Client: The target is a HAMP domain-containing protein from an unclassified Streptomyces.

Target sequence: MTEAPVRNPQPARGTAEGAGRDAVGEPELRELLAGLTAVRDGDFGTRLPHQSDGLLGEIATVFNGMVDQLSSVTSEVTRVAREVGSEGALGGQAHVPGASGSWADLTESVNAMAGNLTGQVRSI

Starting minibinder: SSVYERQGRAIRIVATAQMQGNYEKAANEVKRLREELKSSGEGSPETLESLENMAEMLKEKHKKQQQ

Predicted complex (target, then binder):
Amino acid sequence: MTEAPVRNPQPARGTAEGAGRDAVGEPELRELLAGLTAVRDGDFGTRLPHQSDGLLGEIATVFNGMVDQLSSVTSEVTRVAREVGSEGALGGQAHVPGASGSWADLTESVNAMAGNLTGQVRSI
Amino acid sequence: SSVYERQGRAIRIVATAQMQGNYEKAANEVKRLREELKSSGEGSPETLESLENMAEMLKEKHKKQQQ
């Protein structure tokens, strides 16, 4: 028939599941895409599995650290905004250990906005 | 709505805008809160000054973002 003995050309490599360890793992890339999509959609509970030693493992480590930061900042900002809006500013400063760069700037902005108002400051 | 509710709402708007890198929107919301607190008499001088400084800082970040 027509198997132009072709197989070699090609893609014989493309047919092996697992494609060897030296190829970029399609399943790992699909997990990354799913993780990025979840975070884009506001799901800060998702994490990538940590397993590879190469670049994909480094990407997972950085991704998970980024989502940890997003989750912590979002949780603290939400808590402070709710406490201020419900009970006044007595309770709340956002505290996000390890935040740096723009994350630290955001925390400072929230804390400045959560400042005491004239009529409530000395209730205690 | 109470001043506390307006303060909390402003915090959410500013935080969301800053997380999106929209420093112009964040600065405008800080200015709006400051103007509300000043006109209502509910902002202490210290709080009004802090908000003014923050709005200026956010405007500078917006300006740098334009570059």

Consultant: All structures and binding changes here are computed predictions, not measurements.

Client: Binder S50, in helix 3, grazes target A112. Is predicted binding gained or reduced with S50N?

Consultant: Gained. N50 rests against target N116 and hydrogen-bonds to it, probably because the longer amide reaches a partner that serine cannot. S50N is kept.

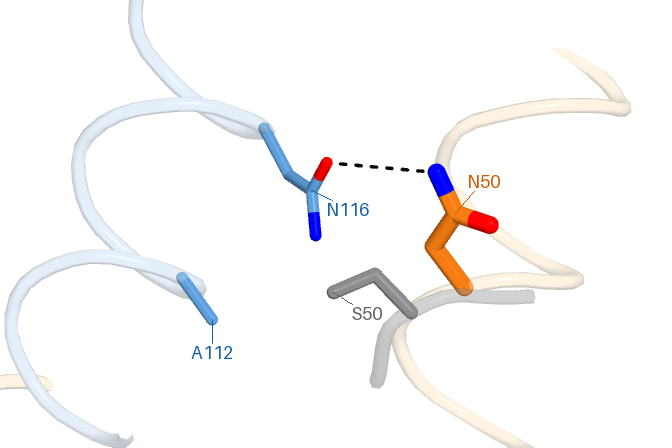
S50N beside target A112 and N116, with the old side chain gray, the new one orange and target residues blue. The close-ups each come from a single predicted structure, whose polar contacts are dashed; some don't hold up in repeat predictions, and the text doesn't count them.

Client: Binder Y4, in helix 1, lies against target G85, E87, G88 and V121. Would Y4R bind better or worse than the best design so far?

Consultant: Far worse, by prediction, with no reliable binding pose. This glycine-rich patch may suit a flat ring better than a flexible, charged chain.

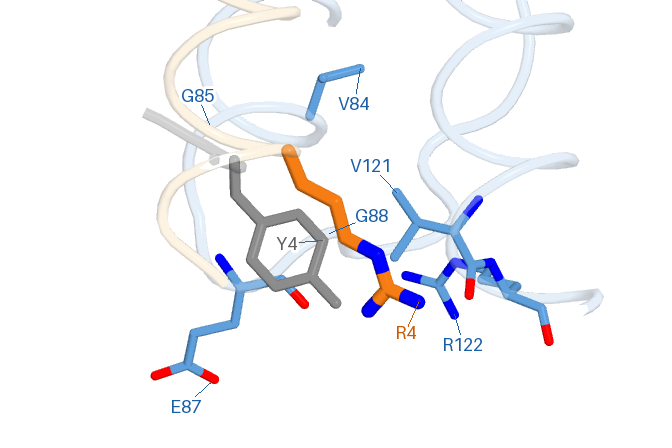
Y4R overlaid on the earlier pose, near target G85, E87, G88 and V121.

Client: Binder K61, in helix 3, forms a salt bridge with target D105. Can K61D be regarded as beneficial?

Consultant: No, it is predicted to be very detrimental, and the binder's placement becomes uncertain. Aspartate presumably turns attraction to D105 into repulsion.

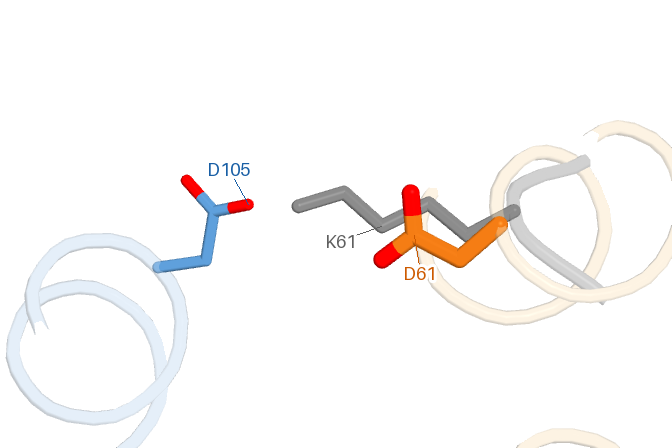
K61D overlaid on the earlier pose, near target D105.

Client: Binder M19, in helix 1, touches target L106, while loop residue E42 has no lasting contact. What happens to binding with M19P/E42R?

Consultant: It likely falls sharply, and no dependable pose emerges. Proline could distort the helix, but the charge reversal may also contribute.

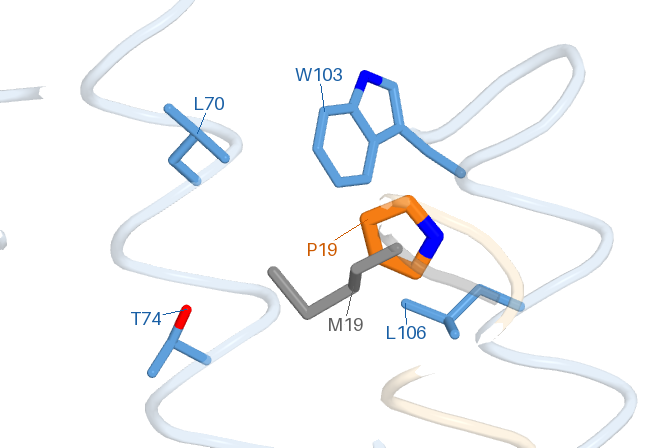
M19P overlaid on the earlier pose, near target W103 and L106.

Client: Binder M54, in helix 3, sits against target S109 and M113. Is binding gained or reduced with M54Q?

Consultant: Gained, the predictions say. Q54 hydrogen-bonds to the backbone of S109, suggesting that this spot rewards a polar tip on a similarly sized side chain. M54Q joins S50N.

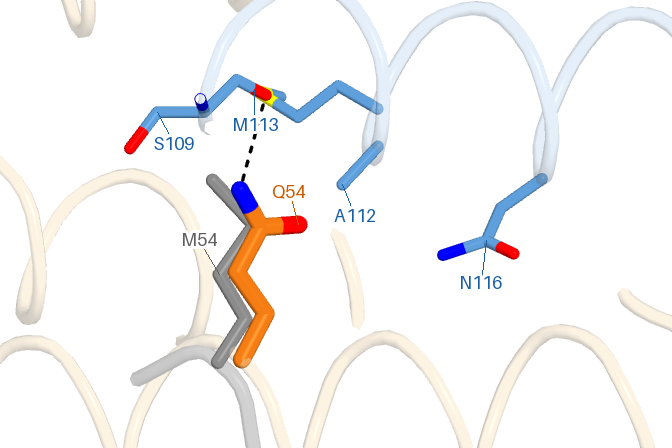
M54Q beside target S109, A112, M113 and N116.

Client: Binder Q7, in helix 1, touches target L117, and binder K61 pairs with target D105. Would Q7G/K61R bind better or worse?

Consultant: Neither; it is predicted to be about the same, and is not kept. R61 preserves the salt bridge, while G7 only brushes target V84 and L117. A positive charge may suffice at 61, though the replacements could offset each other.

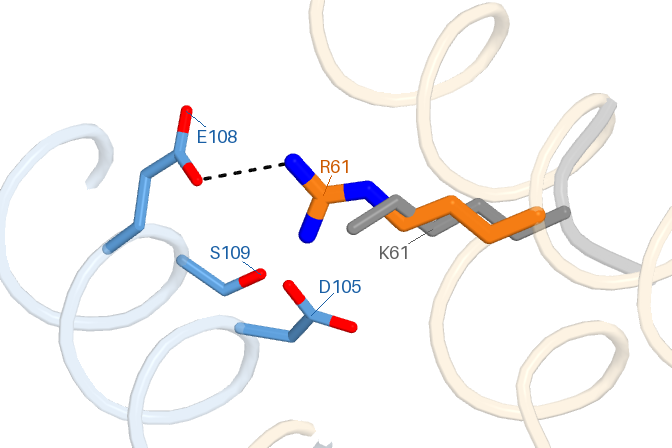
K61R beside target D105, E108 and S109.

Client: Binder G8, in helix 1, skims target A81, V84 and G85, and binder V30, in helix 2, touches target M113. Is G8K/V30F beneficial?

Consultant: No, predicted binding suffers badly, with no credible pose. Both replacements add bulk, so either could crowd the interface.

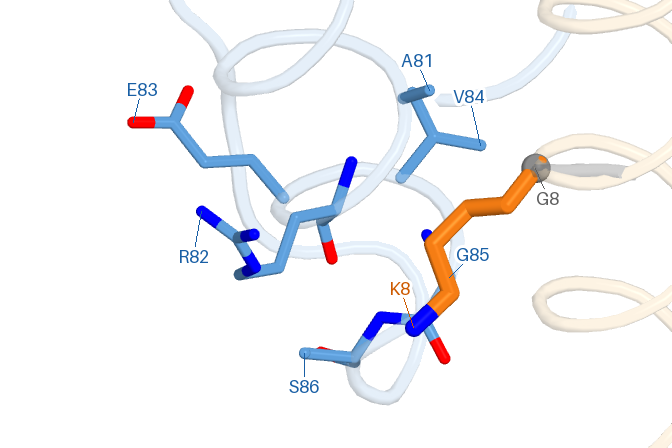
G8K overlaid on the earlier pose, near target A81, V84 and G85.

Client: Binder V14, in helix 1, rests on target M113. What happens with V14T?

Consultant: Binding likely goes down. T14 still touches M113, but binder A15 loses target V77. A hydroxyl may suit this nonpolar neighbor less well than a methyl.

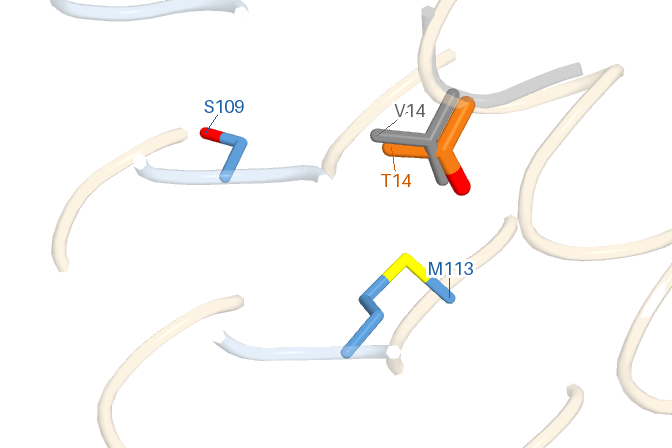
V14T beside target S109 and M113.

Client: Binder G41, in a loop, makes no consistent target contact. Is binding gained or reduced with G41L?

Consultant: Reduced, in the prediction. L41 only grazes target L117, Q120 and V121, while binder I11 and L33 lose L117 and binder V30 loses target M113. The loop may need glycine's flexibility.

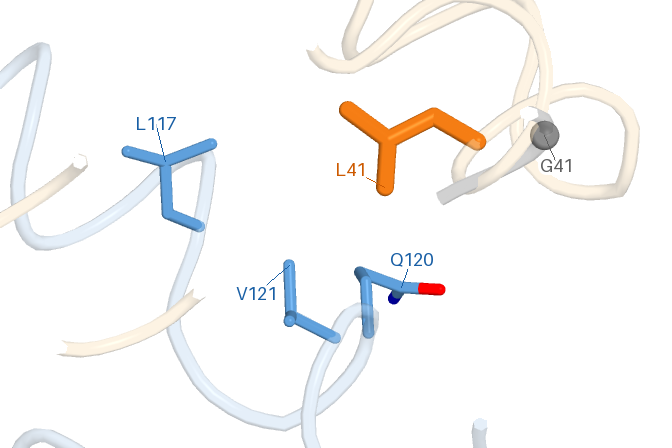
G41L near target L117, Q120 and V121, with the old binder overlaid on the new pose.

Client: Binder Y23, in helix 2, hydrogen-bonds to target D105. Would Y23K bind better or worse?

Consultant: Much worse, as modelled. K23 finds no stable contact despite a charge that complements D105. The rigid ring probably positions tyrosine's hydroxyl in a way lysine cannot imitate.

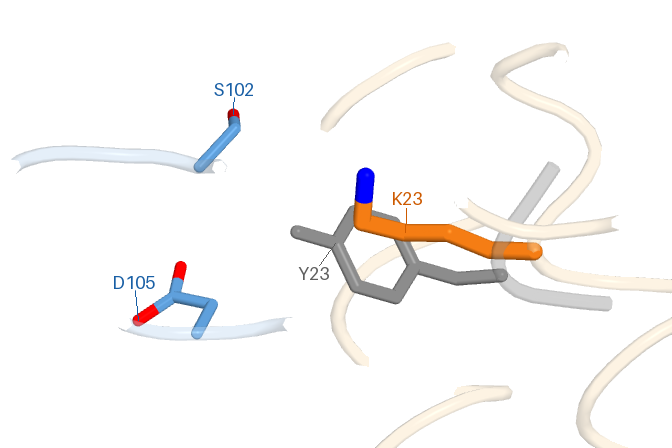
Y23K beside target S102 and D105.

Client: Binder A15, in helix 1, touches target V77, and binder Y23 has that bond to D105. Is A15S/Y23M beneficial?

Consultant: No, the computed effect is strongly detrimental. S15 barely reaches target V77, L106 and V110, and M23 has no persistent contact. Losing the tyrosine's bond again could explain it, but so could putting serine among nonpolar residues.

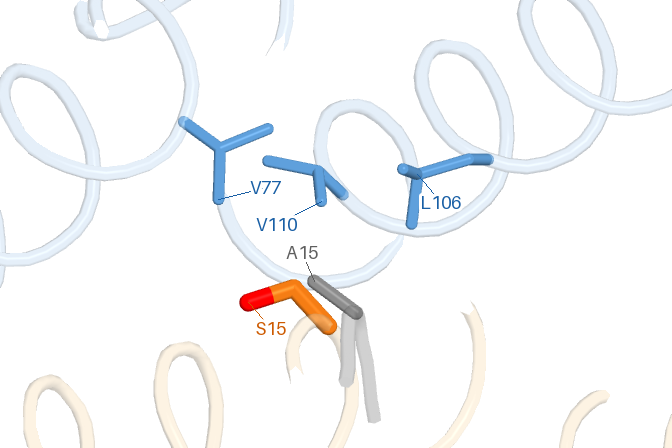
A15S beside target V77, L106 and V110.

Client: Binder Q7 touches target L117, and binder V14 touches target M113. What happens with Q7F/V14T?

Consultant: Binding likely goes up. F7 lies against both M113 and L117, T14 retains M113, and binder V3 and Y4 pick up L117. Since V14T alone lowered predicted binding, the gain appears to come from phenylalanine covering this hydrophobic patch. Both replacements are kept.

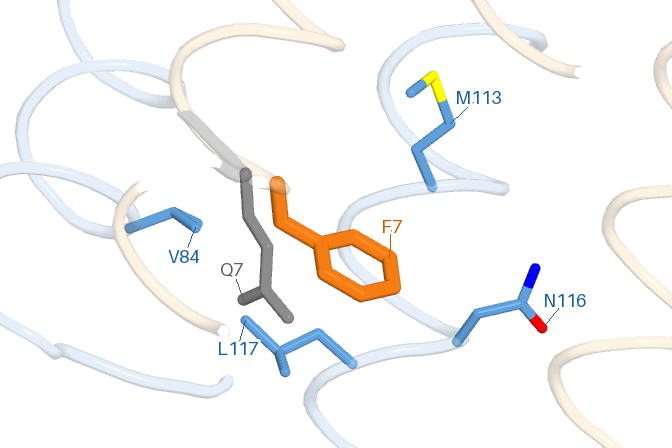
Q7F beside target V84, M113, N116 and L117.

Client: Binder I11, in helix 1, nestles among target A81, V110, M113 and A114. Is binding gained or reduced with I11N?

Consultant: Greatly reduced, by prediction. N11 keeps only V110 and M113, and binder T14 and A15 lose contacts too. An amide is probably a poor match for this nonpolar hollow.

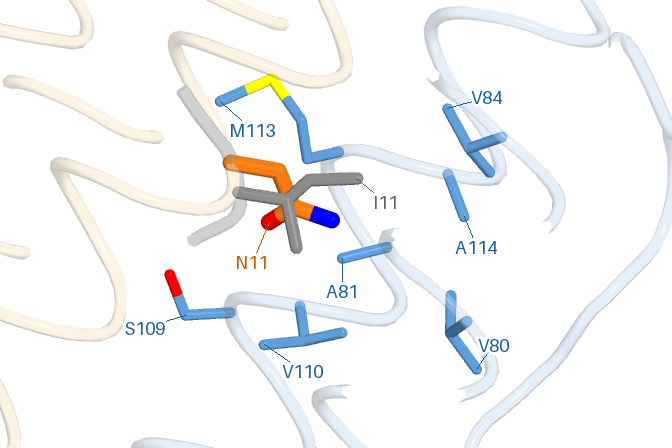
I11N beside target A81, V110, M113 and A114.

Client: Binder N50 touches and hydrogen-bonds to target N116. Would N50Y bind better or worse than the best design so far?

Consultant: Far worse is the prediction. Y50 contacts target A112, M113 and N116 and bonds to the M113 backbone, but the hydrogen bond to N116 is gone. Binder T14 loses M113 and binder A15 loses target L106, so the ring may disturb the fit elsewhere.

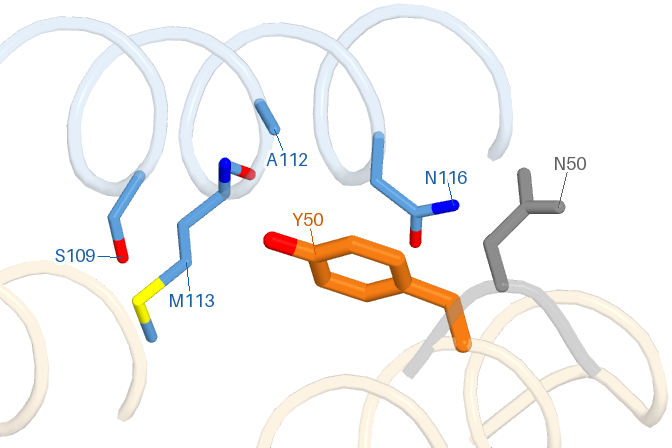
N50Y beside target S109, A112, M113 and N116.

Client: Binder A10, in helix 1, and V30 now each just brush target M113. Is A10L/V30L beneficial?

Consultant: No, it is expected to be highly detrimental. Both leucines press against M113, while binder Y4 loses target L90 and binder A15 loses target L106. Crowding is plausible, though neither replacement can be singled out.

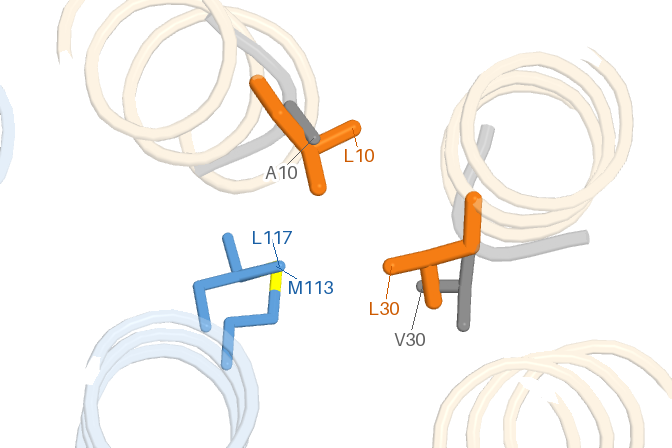
A10L/V30L beside target M113 and L117.

Client: Back to binder I11, among target A81, V110, M113 and A114. What happens with I11L?

Consultant: Binding likely drops. L11 trades A114 for target V84, and binder Y4 shifts off target G88 and L90. Leucine is similarly hydrophobic, so isoleucine's branching seems to matter.

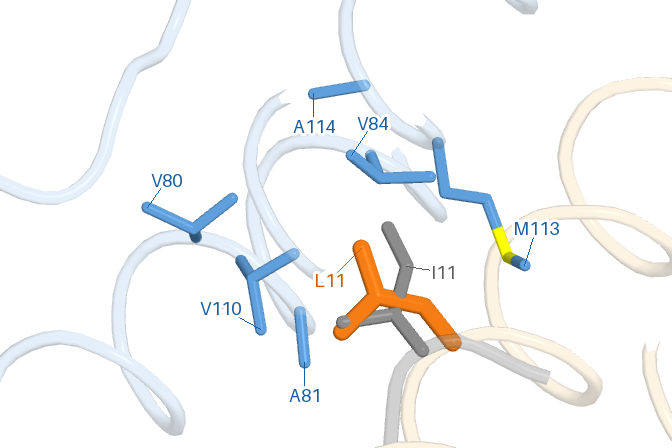
I11L beside target A81, V84, V110, M113 and A114.

Client: Binder Q18, in helix 1, touches target L106 and hydrogen-bonds to target S109. Is binding gained or reduced with Q18M?

Consultant: Neither; predicted binding is essentially unchanged, and Q18 stays. M18 lies along target D105, L106 and S109, perhaps making up for the lost bond with packing.

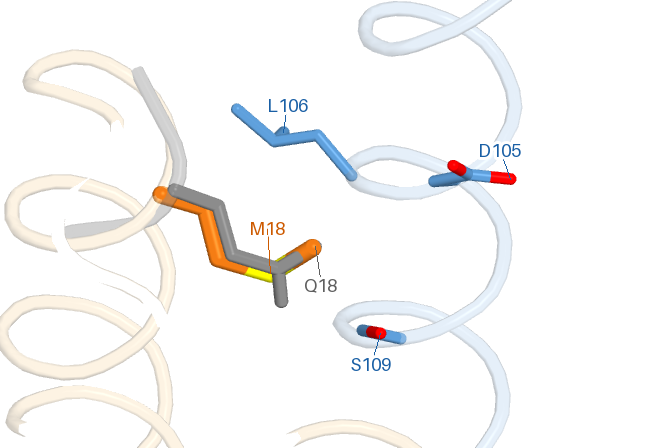
Q18M beside target D105, L106 and S109.

Client: Which design is best overall?

Consultant: The one carrying Q7F/V14T/S50N/M54Q, which has a confidently modelled interface and is predicted to bind far better than the start.

Final sequence: SSVYERFGRAIRITATAQMQGNYEKAANEVKRLREELKSSGEGSPETLENLENQAEMLKEKHKKQQQ

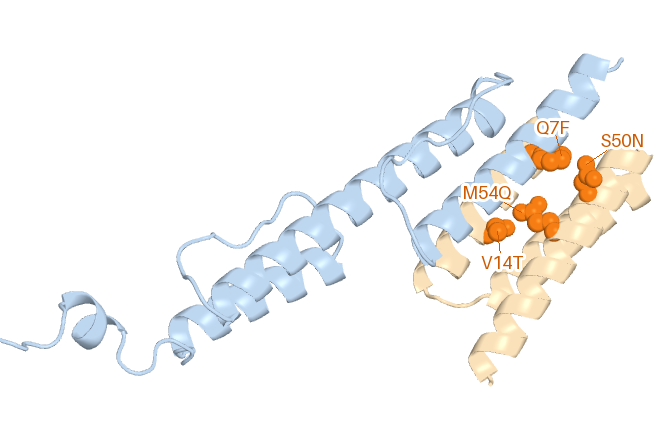
The final complex, with the target pale blue, the binder pale orange and side chains that differ from the start as orange spheres.

Client: What does this target want from a binder?

Consultant: The predictions favor a close-fitting, largely nonpolar face on binder helix 1. That means tyrosine at 4 against target G88, L90 and L117, phenylalanine at 7 over M113 and L117, and isoleucine at 11 among A81, V110, M113 and A114. Binder A15 and M19 extend this face toward target V77, W103 and L106, and position 18 accepts glutamine or methionine. Threonine at 14 is carried along with no evidence that it helps.

Alongside, they favor well-placed polar groups: asparagine at binder position 50 for target N116, glutamine at 54 for the S109 backbone, a positive charge at 61 for D105, and tyrosine at 23, which bonded to D105 in earlier designs.

They disfavor an acid at 61, arginine at 4, asparagine or even leucine at 11, tyrosine at 50, and leucine in place of the loop's G41. Proline at 19 and extra bulk at 8, 10 or 30 also look risky, though these appear only in paired replacements.